The starting design is a nanobody modelled against a largely helical surface of a putative anti-sigma-factor antagonist from Mycobacteriaceae.

Target sequence: MCRQLATVVTVDGVIDEINLDRLTALALRFVIPEKPYILDLSHVESFATHAVSLLSAIDERCYHRDVEWALIAGEPVRRALQNCTMTFPLADSVPDAMHEFAERLEERRRLLPLLTKKTA

Starting binder sequence: QVKLEESGGGLVQAGGSLRLSCAASERIPGVLLDAWFRQAPGAEREFVAVILWGSSDTYYADSVKGRFTISRDNAKVTVYLQMNNLKREDTAVYFCAVASLGRTSNRGYVKFYWGQGTQVTVSS

A model of the two together, with the target as the first chain:
């Protein structure tokens, strides 16, 4: 219902060792139970390889709080992920992420009666 | 690759309690829900309980409402079934299941993962 809106956190510019801890702390504060989360890094111009720890922290917080999330990555972020063994829930855009969240909600609604169905 | 392992079954007297656990060997991407089913000797597998991902809403078969509770501990990648006030008709092999939404190219599909089952036997 009204709680189906997603929280969108957008970061522009550079993510590096100077700002990584502060950005991570801020981004984590917006992971709200029962609300999908989108981390939009599509306008990040520079992303250090060790900054993948931001993504790991979001992923862990979202999993712990039962929050679905999506990552909108630009080229610098995609390059950093090439050698990463972890996988993250990538989406092409905020609207696409919102559609995926809606699809999961619809699938849950469709599956529930099938699980509990009894034959007449 | 992903394995679900049930534990916590056993022999218990009527009126007693057991807690079943279902641990996944790793996180499953795209989880929609976790569920417990059971199968008594000579019967078809039947639904027991379900917990939805995201909302944590729960639903139960009428036969277990008020006695069983499903829950999830995401830090441990484990789903539980707390069974109280057990009756002889609860005797069965209990299976955990996970439904996930996977994608191949442009297609979404629902995939089910099943555990091997754990025996629960309720004696007089």
């Amino acid at each position: 219902m009204c709680r189906q809106l997603a929280t969108v956190v957008t970061v522009d510019g550079v993510i590096d060792e100077i700002n990584l801890d502060r950005l991570t702390a801020l981004a984590l504060r917006f992971v709200i139970p029962e609300k999908p989360y989108i981390l939009d890094l599509s306008h990040v111009e520079s992303f250090a390889t060790h900054a993948v720890s931001l993504l790991s922290a979001i992923d862990e917080r979202c999993y712990h709080r039962d929050v679905e999330w999506a990552l909108i990555a630009g080229e610098p972020v995609r390059r950093a992920l090439q050698n990463c063994t972890m996988t993250f829930p990538l989406a092409d855009s905020v609207p696409d992420a919102m559609h995926e969240f809606a699809e999961r909600l619809e699938e849950r609604r469709r599956l529930l009666p099938l699980l509990t169905k009894k034959t007449a | 690759q992903v394995k679900l392992e049930e534990s916590g079954g056993g022999l218990v007297q009527a009126g007693g309690s057991l807690r079943l656990s279902c641990a996944a060997s790793e996180r499953i991407p795209g989880v929609l829900l976790d569920a417990w089913f059971r199968q008594a000797p000579g019967a078809e597998r039947e639904f027991v309980a379900v917990i939805l991902w995201g909302s944590s809403d729960t639903y139960y078969a009428d036969s277990v409402k008020g006695r069983f509770t499903i829950s999830r501990d995401n830090a441990k990648v484990t789903v539980y079934l707390q069974m109280n006030n057990l009756k002889r008709e609860d005797t069965a092999v209990y299976f955990c299941a996970v439904a996930s939404l996977g994608r191949t190219s442009n297609r979404g599909y629902v995939k089910f993962y099943w555990g091997q089952g754990t025996q629960v036997t309720v004696s007089s």

All structures and binding effects here come from computation, not experiment. Residues are numbered sequentially along each chain, without an antibody numbering scheme.

In the binder's CDR1 loop, L32 lies against target R104, E107 and R108, L33 meets target L111 and L115, and R27 forms a salt bridge with target D59. CDR2 and nearby framework residues gather around target Y63 and D66, while CDR3 runs along the target's helical residues from E103 to L115. Each mutant is made from the best design so far and compared with it.

## Glycine 102 to leucine

What does G102->L do in the binder's CDR3? Predicted binding is improved, and the substitution is carried forward. Neither the glycine nor the leucine makes a lasting contact with the target, so the contacts do not explain the gain. Leucine allows fewer backbone shapes than glycine and might steady the loop, but that is conjecture.

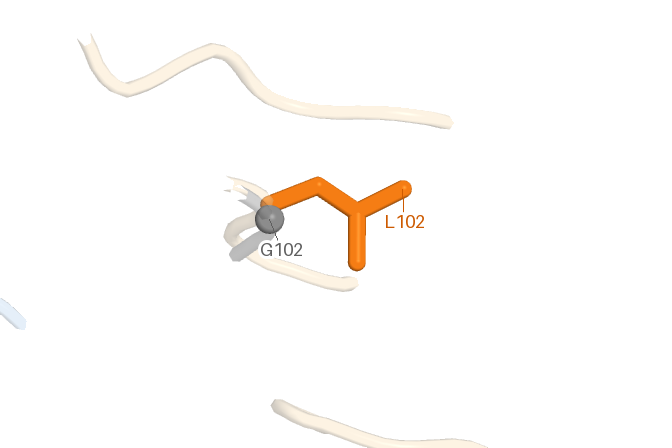
G102->L is shown with the old side chain in gray and the new in orange; target residues, blue in the close-ups, are too distant to appear here. Each close-up shows one of several predicted models, with close polar atoms joined by dashes; only those that persist from model to model count as bonds in the text.

## Serine 55 to asparagine

Does S55->N, in the binder's CDR2, make a difference? Predicted binding is essentially unchanged. Serine only grazes target E34 and D66, and asparagine does the same. Exchanging these small polar side chains adds no firm interaction, and S55 stays.

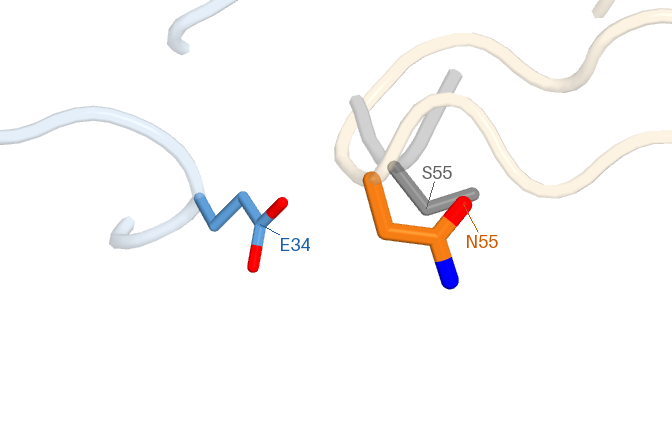
Binder S55->N is shown beside target E34.

## Serine 55 to lysine

What about a longer, positive side chain there, with S55->K? This mutant performs about the same in silico. Lysine reaches far enough to rest against target E34, though without a salt bridge. Meanwhile, a hydrogen bond between binder W53 and target D66, present in the best design so far, disappears. The changes may offset each other, or both may matter little. Serine is retained.

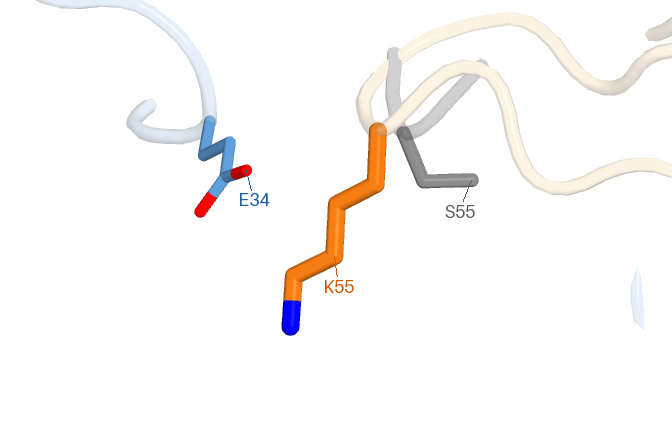
Binder S55->K is shown beside target E34.

## Alanine 99 to tyrosine

How does the binder fare with an aromatic ring in CDR3, through A99->Y? It comes out roughly level by the score. Alanine only brushes target L111, whereas tyrosine sits against target L111 and L115. However, binder F112 loses its own contact with L115, so one hydrophobic contact seems to replace another. A99 stays.

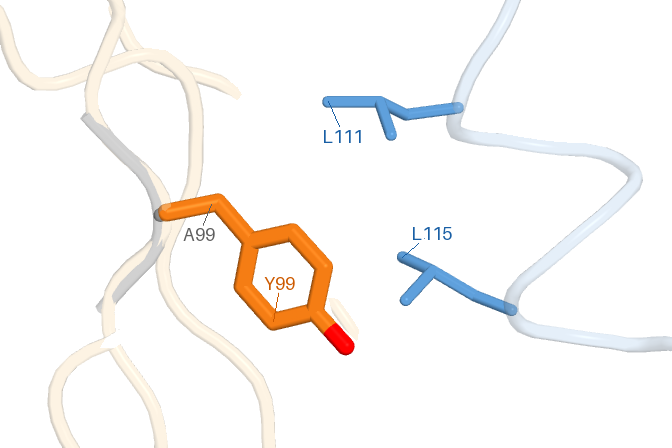
Binder A99->Y appears with target L111 and L115.

## Glycine 30 to aspartate

What follows from a negative charge in the binder's CDR1, with G30->D? Expected binding is about the same. Glycine scarcely reaches target R104, while aspartate forms a salt bridge with it, and binder W53 loses its hydrogen bond to target D66. Charged groups give up favorable interactions with water when they pair, which may be why the bridge brings no net gain. The substitution is not kept.

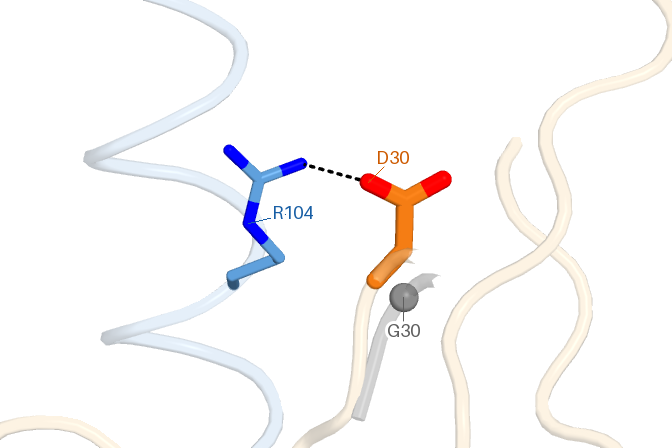
Binder G30->D is drawn with target R104.

## Leucine 33 to alanine

What happens when L33->A shortens a side chain in the binder's CDR1? The mutant underperforms in silico. Leucine nestles against target L111 and L115, but alanine only skims L111. Binder A99 picks up contact with L111 as binder V110 loses it, and the hydrogen bond from binder W53 to target D66 also goes. This hydrophobic patch probably needs leucine's bulk to cover it, and L33 stays.

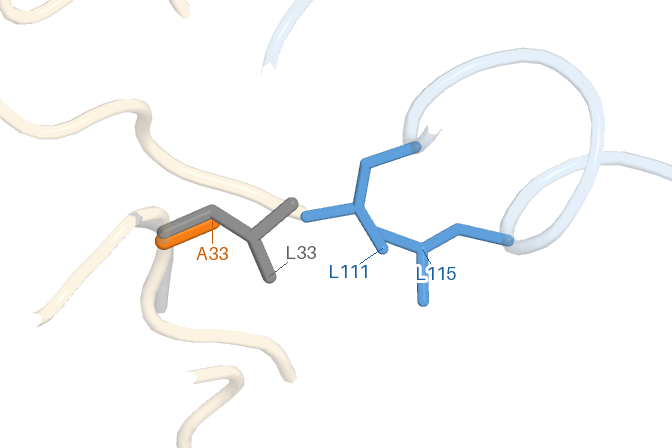
Binder L33->A is shown with target L111 and L115.

## Leucine 32 to phenylalanine

And if the neighboring binder residue is enlarged, with L32->F? This mutant is expected to be a far weaker binder. Leucine fits against target R104, E107 and R108, whose charged tips sit on hydrocarbon stems. With phenylalanine, the binder cannot be placed reliably on the target, leaving no new contacts to interpret. The rigid ring may fit poorly among those stems. Leucine is retained.

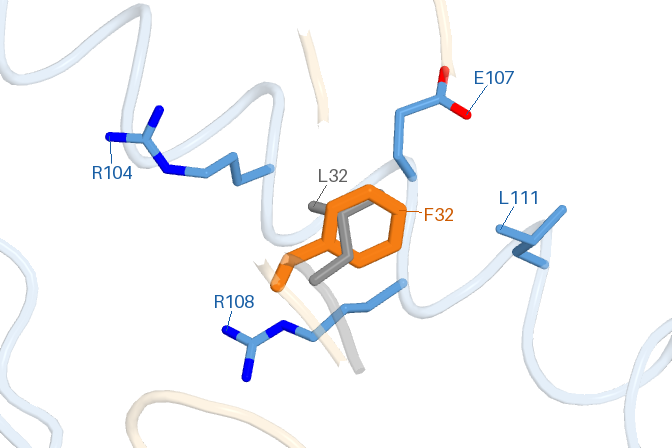
Binder L32->F is drawn with target R104, E107, R108 and L111.

## Arginine 27 to isoleucine

How does R27->I, trading charge for a hydrophobic group in the binder's CDR1, turn out? Predicted binding is sharply reduced. Arginine pairs with target D59 and leans on target Y63, whereas isoleucine holds no steady contact. Binder N74 gains a backbone hydrogen bond to Y63, but binder W53 and G54 lose hydrogen bonds to target D66, and W53 stops packing there. Arginine's reach and charge appear to help seat this whole side of the interface, and it stays.

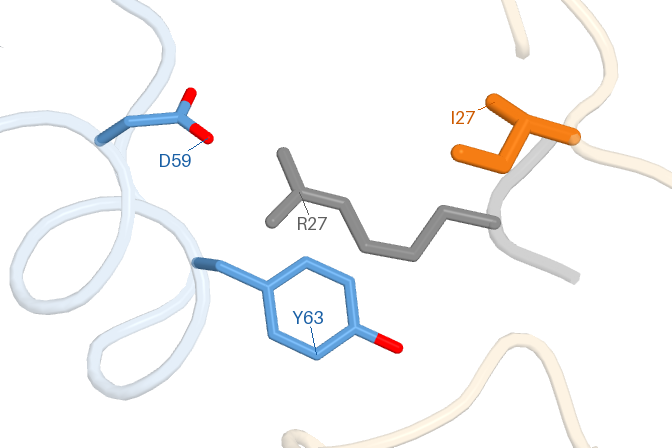
Binder R27->I appears with target D59 and Y63.

## Serine 56 to arginine

What comes of S56->R in the binder's CDR2? The mutant outperforms the best design so far in silico and takes its place. Serine's hydrogen bond to target D66 gives way to a salt bridge and packing against that loop residue. Binder W53 loses its hydrogen bond to D66 but gains packing against target R108, and binder N74 adds hydrogen bonds to target Y63 and D66. A long, positive side chain plausibly suits this acidic spot, though the neighbors' adjustments may contribute. The design now carries G102->L + S56->R.

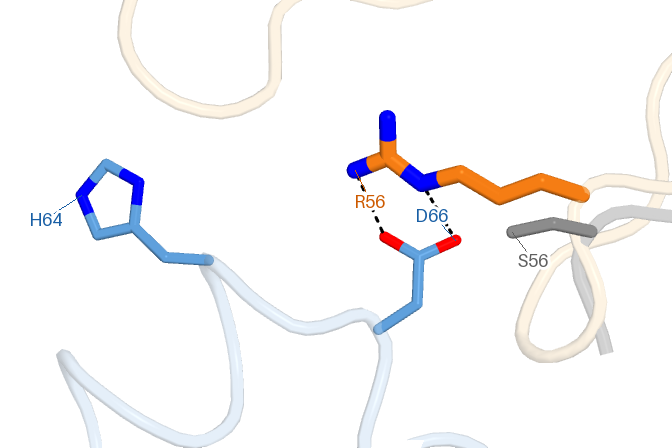
Binder S56->R is shown with target H64 and D66.

## Leucine 32 to phenylalanine, with R56 present

Does the binder's CDR1 substitution L32->F behave differently in this background? It is again far inferior by the score. This time there are contacts to read: phenylalanine lies against target R108 and L111, giving up leucine's contacts with target R104 and E107. The backbone hydrogen bonds from binder positions 31 and 32 to R108 vanish, as does binder W53's packing there, although binder L52 gains contact with target L112. The ring seems to disturb the arrangement around R108, and L32 stays.

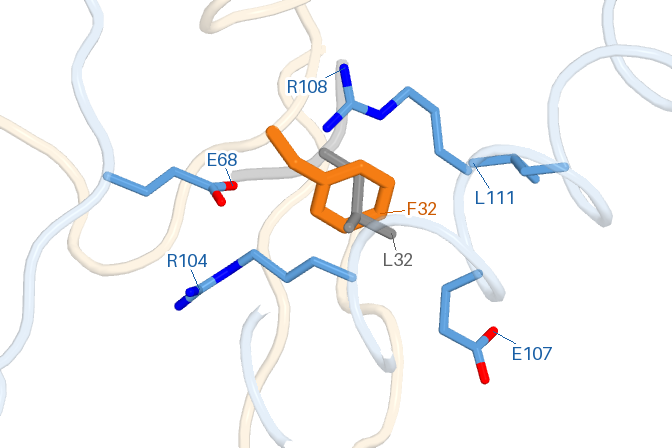
Binder L32->F is drawn with target E68, R104, E107, R108 and L111.

## Tryptophan 53 to leucine

What is the effect of W53->L in the binder's CDR2? Predicted binding is reduced. Tryptophan spans target Y63, D66 and R108, while leucine keeps only the D66 packing and the backbone hydrogen bond to R108. Binder V77 comes into contact with Y63, but binder G54 and N74 lose backbone hydrogen bonds to D66 and Y63, respectively. The broad indole ring probably links parts of the target that leucine cannot reach at once. W53 is retained.

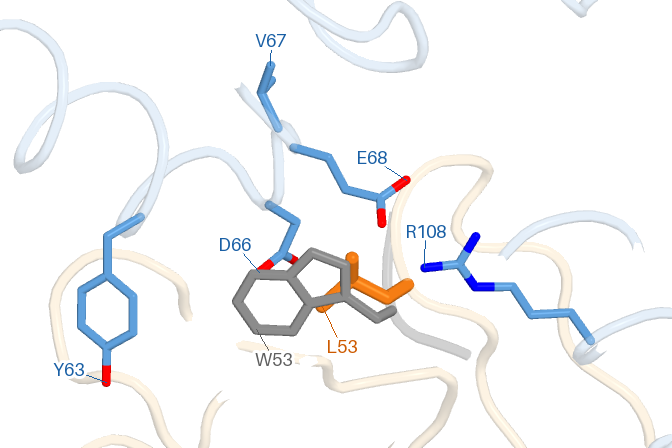
Binder W53->L appears with target Y63, D66, V67, E68 and R108.

## Glycine 30 to phenylalanine

How does the binder's CDR1 respond to G30->F? The mutant is expected to be a stronger binder. Where glycine hardly meets target R104, phenylalanine rests against both R104 and the target loop residue P89. Binder R27 also gains a salt bridge with target E60. Since aspartate at position 30 brings no gain, covering the proline and arginine surfaces seems more useful than pairing charges. The best design so far becomes G30->F + S56->R + G102->L.

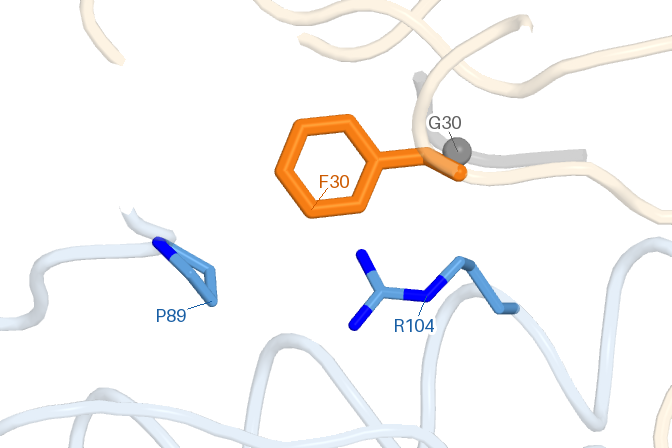
Binder G30->F is shown with target P89 and R104.

## Arginine 27 to glutamine

What if R27->Q puts a polar but neutral residue in the binder's CDR1? The result is inferior by the score. Glutamine preserves the packing against target Y63 but loses the salt bridges with target D59 and E60. Together with the isoleucine mutant, this suggests that positive charge matters here and that contact with Y63 alone is insufficient. Arginine remains.

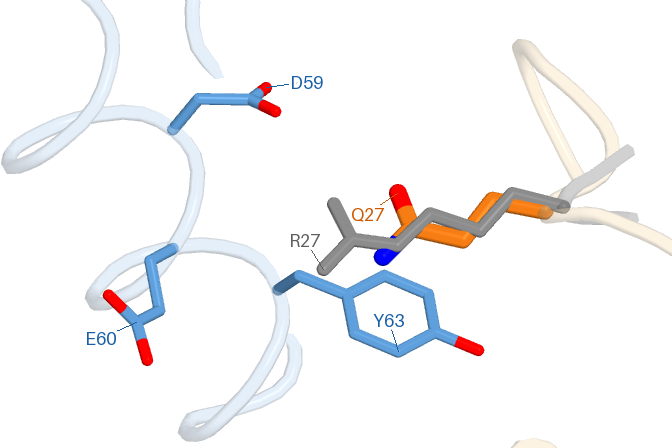
Binder R27->Q is drawn with target D59, E60 and Y63.

## Leucine 32 to arginine

Where does L32->R, a flexible, charged replacement in CDR1, leave the binder? It underperforms by a wide margin in silico. Leucine's fit against target R104, E107 and R108 gives way to a complex too uncertain to read contacts from. Repulsion from the target arginines is possible, but neutral phenylalanine also fares poorly, so size and shape may be the shared problem. L32 stays.

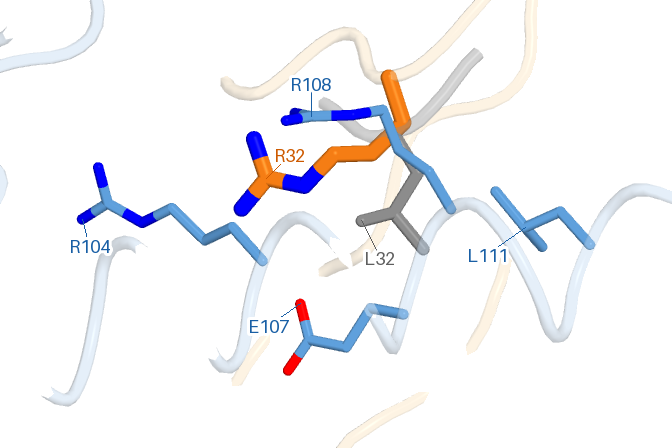
Binder L32->R appears with target R104, E107, R108 and L111.

## Serine 105 to glycine

Does removing a side chain from the binder's CDR3 with S105->G matter? Predicted binding holds about steady. Neither residue keeps in contact with the target, which is consistent with a position that contributes little to the interface. Serine is kept.

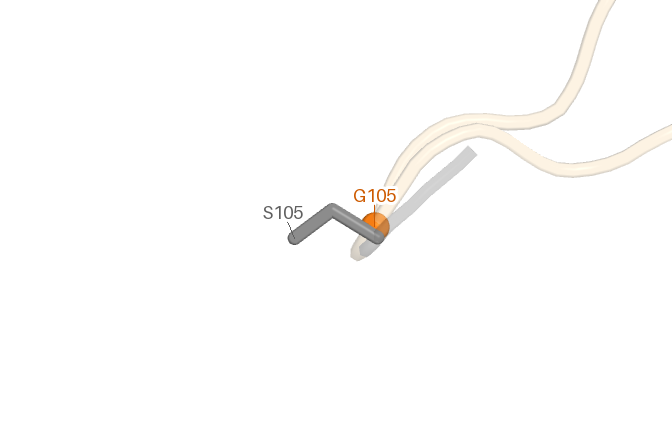
Binder S105->G is shown with no target residue near enough to draw.

## Phenylalanine 30 to tyrosine

What does adding a hydroxyl through F30->Y do in the binder's CDR1? The two designs are comparable in silico. Tyrosine lies against target P89 and R104 just as phenylalanine does, suggesting that the shared ring supplies the useful contact. F30 stays.

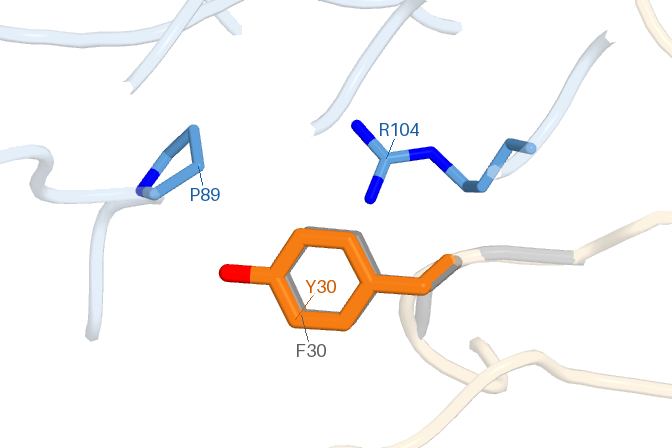
Binder F30->Y is shown with target P89 and R104.

## The resulting design

The best design overall carries G30->F + S56->R + G102->L. It is expected to be a far stronger binder than the starting design, and its interface is predicted with confidence.

Final binder sequence: QVKLEESGGGLVQAGGSLRLSCAASERIPFVLLDAWFRQAPGAEREFVAVILWGSRDTYYADSVKGRFTISRDNAKVTVYLQMNNLKREDTAVYFCAVASLLRTSNRGYVKFYWGQGTQVTVSS

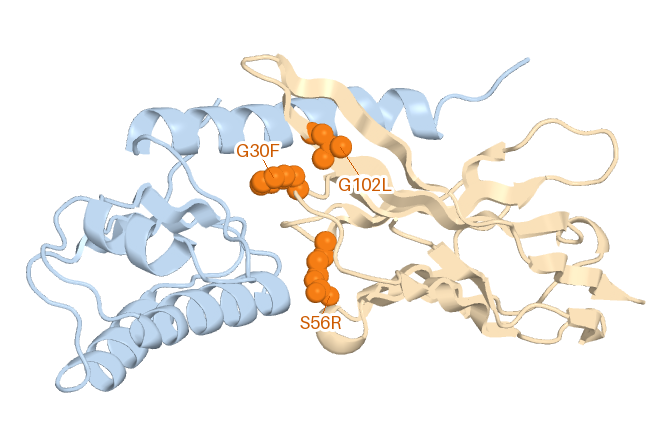
The whole final complex is shown with the target in pale blue, the binder in pale orange and the side chains from G30->F + S56->R + G102->L as orange spheres.

## What this target wants

Along the target's helical stretch from R104 to L115, the predictions favor closely fitted hydrophobic side chains: leucine at binder position 32 against target R104, E107 and R108, and leucine at 33 against target L111 and L115. They also favor an aromatic ring at binder position 30, either phenylalanine or tyrosine, against target P89 and R104.

At the target's acidic sites, they favor arginine at binder position 27 for D59 and E60, and at 56 for D66. Tryptophan at binder position 53 connects target Y63 and D66 with R108. Leucine is preferred to glycine at binder position 102, for reasons the contacts do not reveal.

The predictions argue against placing phenylalanine or arginine at binder position 32, shrinking 33 or 53, or removing the charge at 27. They also give little reward to some added contacts, such as those of binder D30, K55 and Y99, each of which comes with the loss of a contact elsewhere.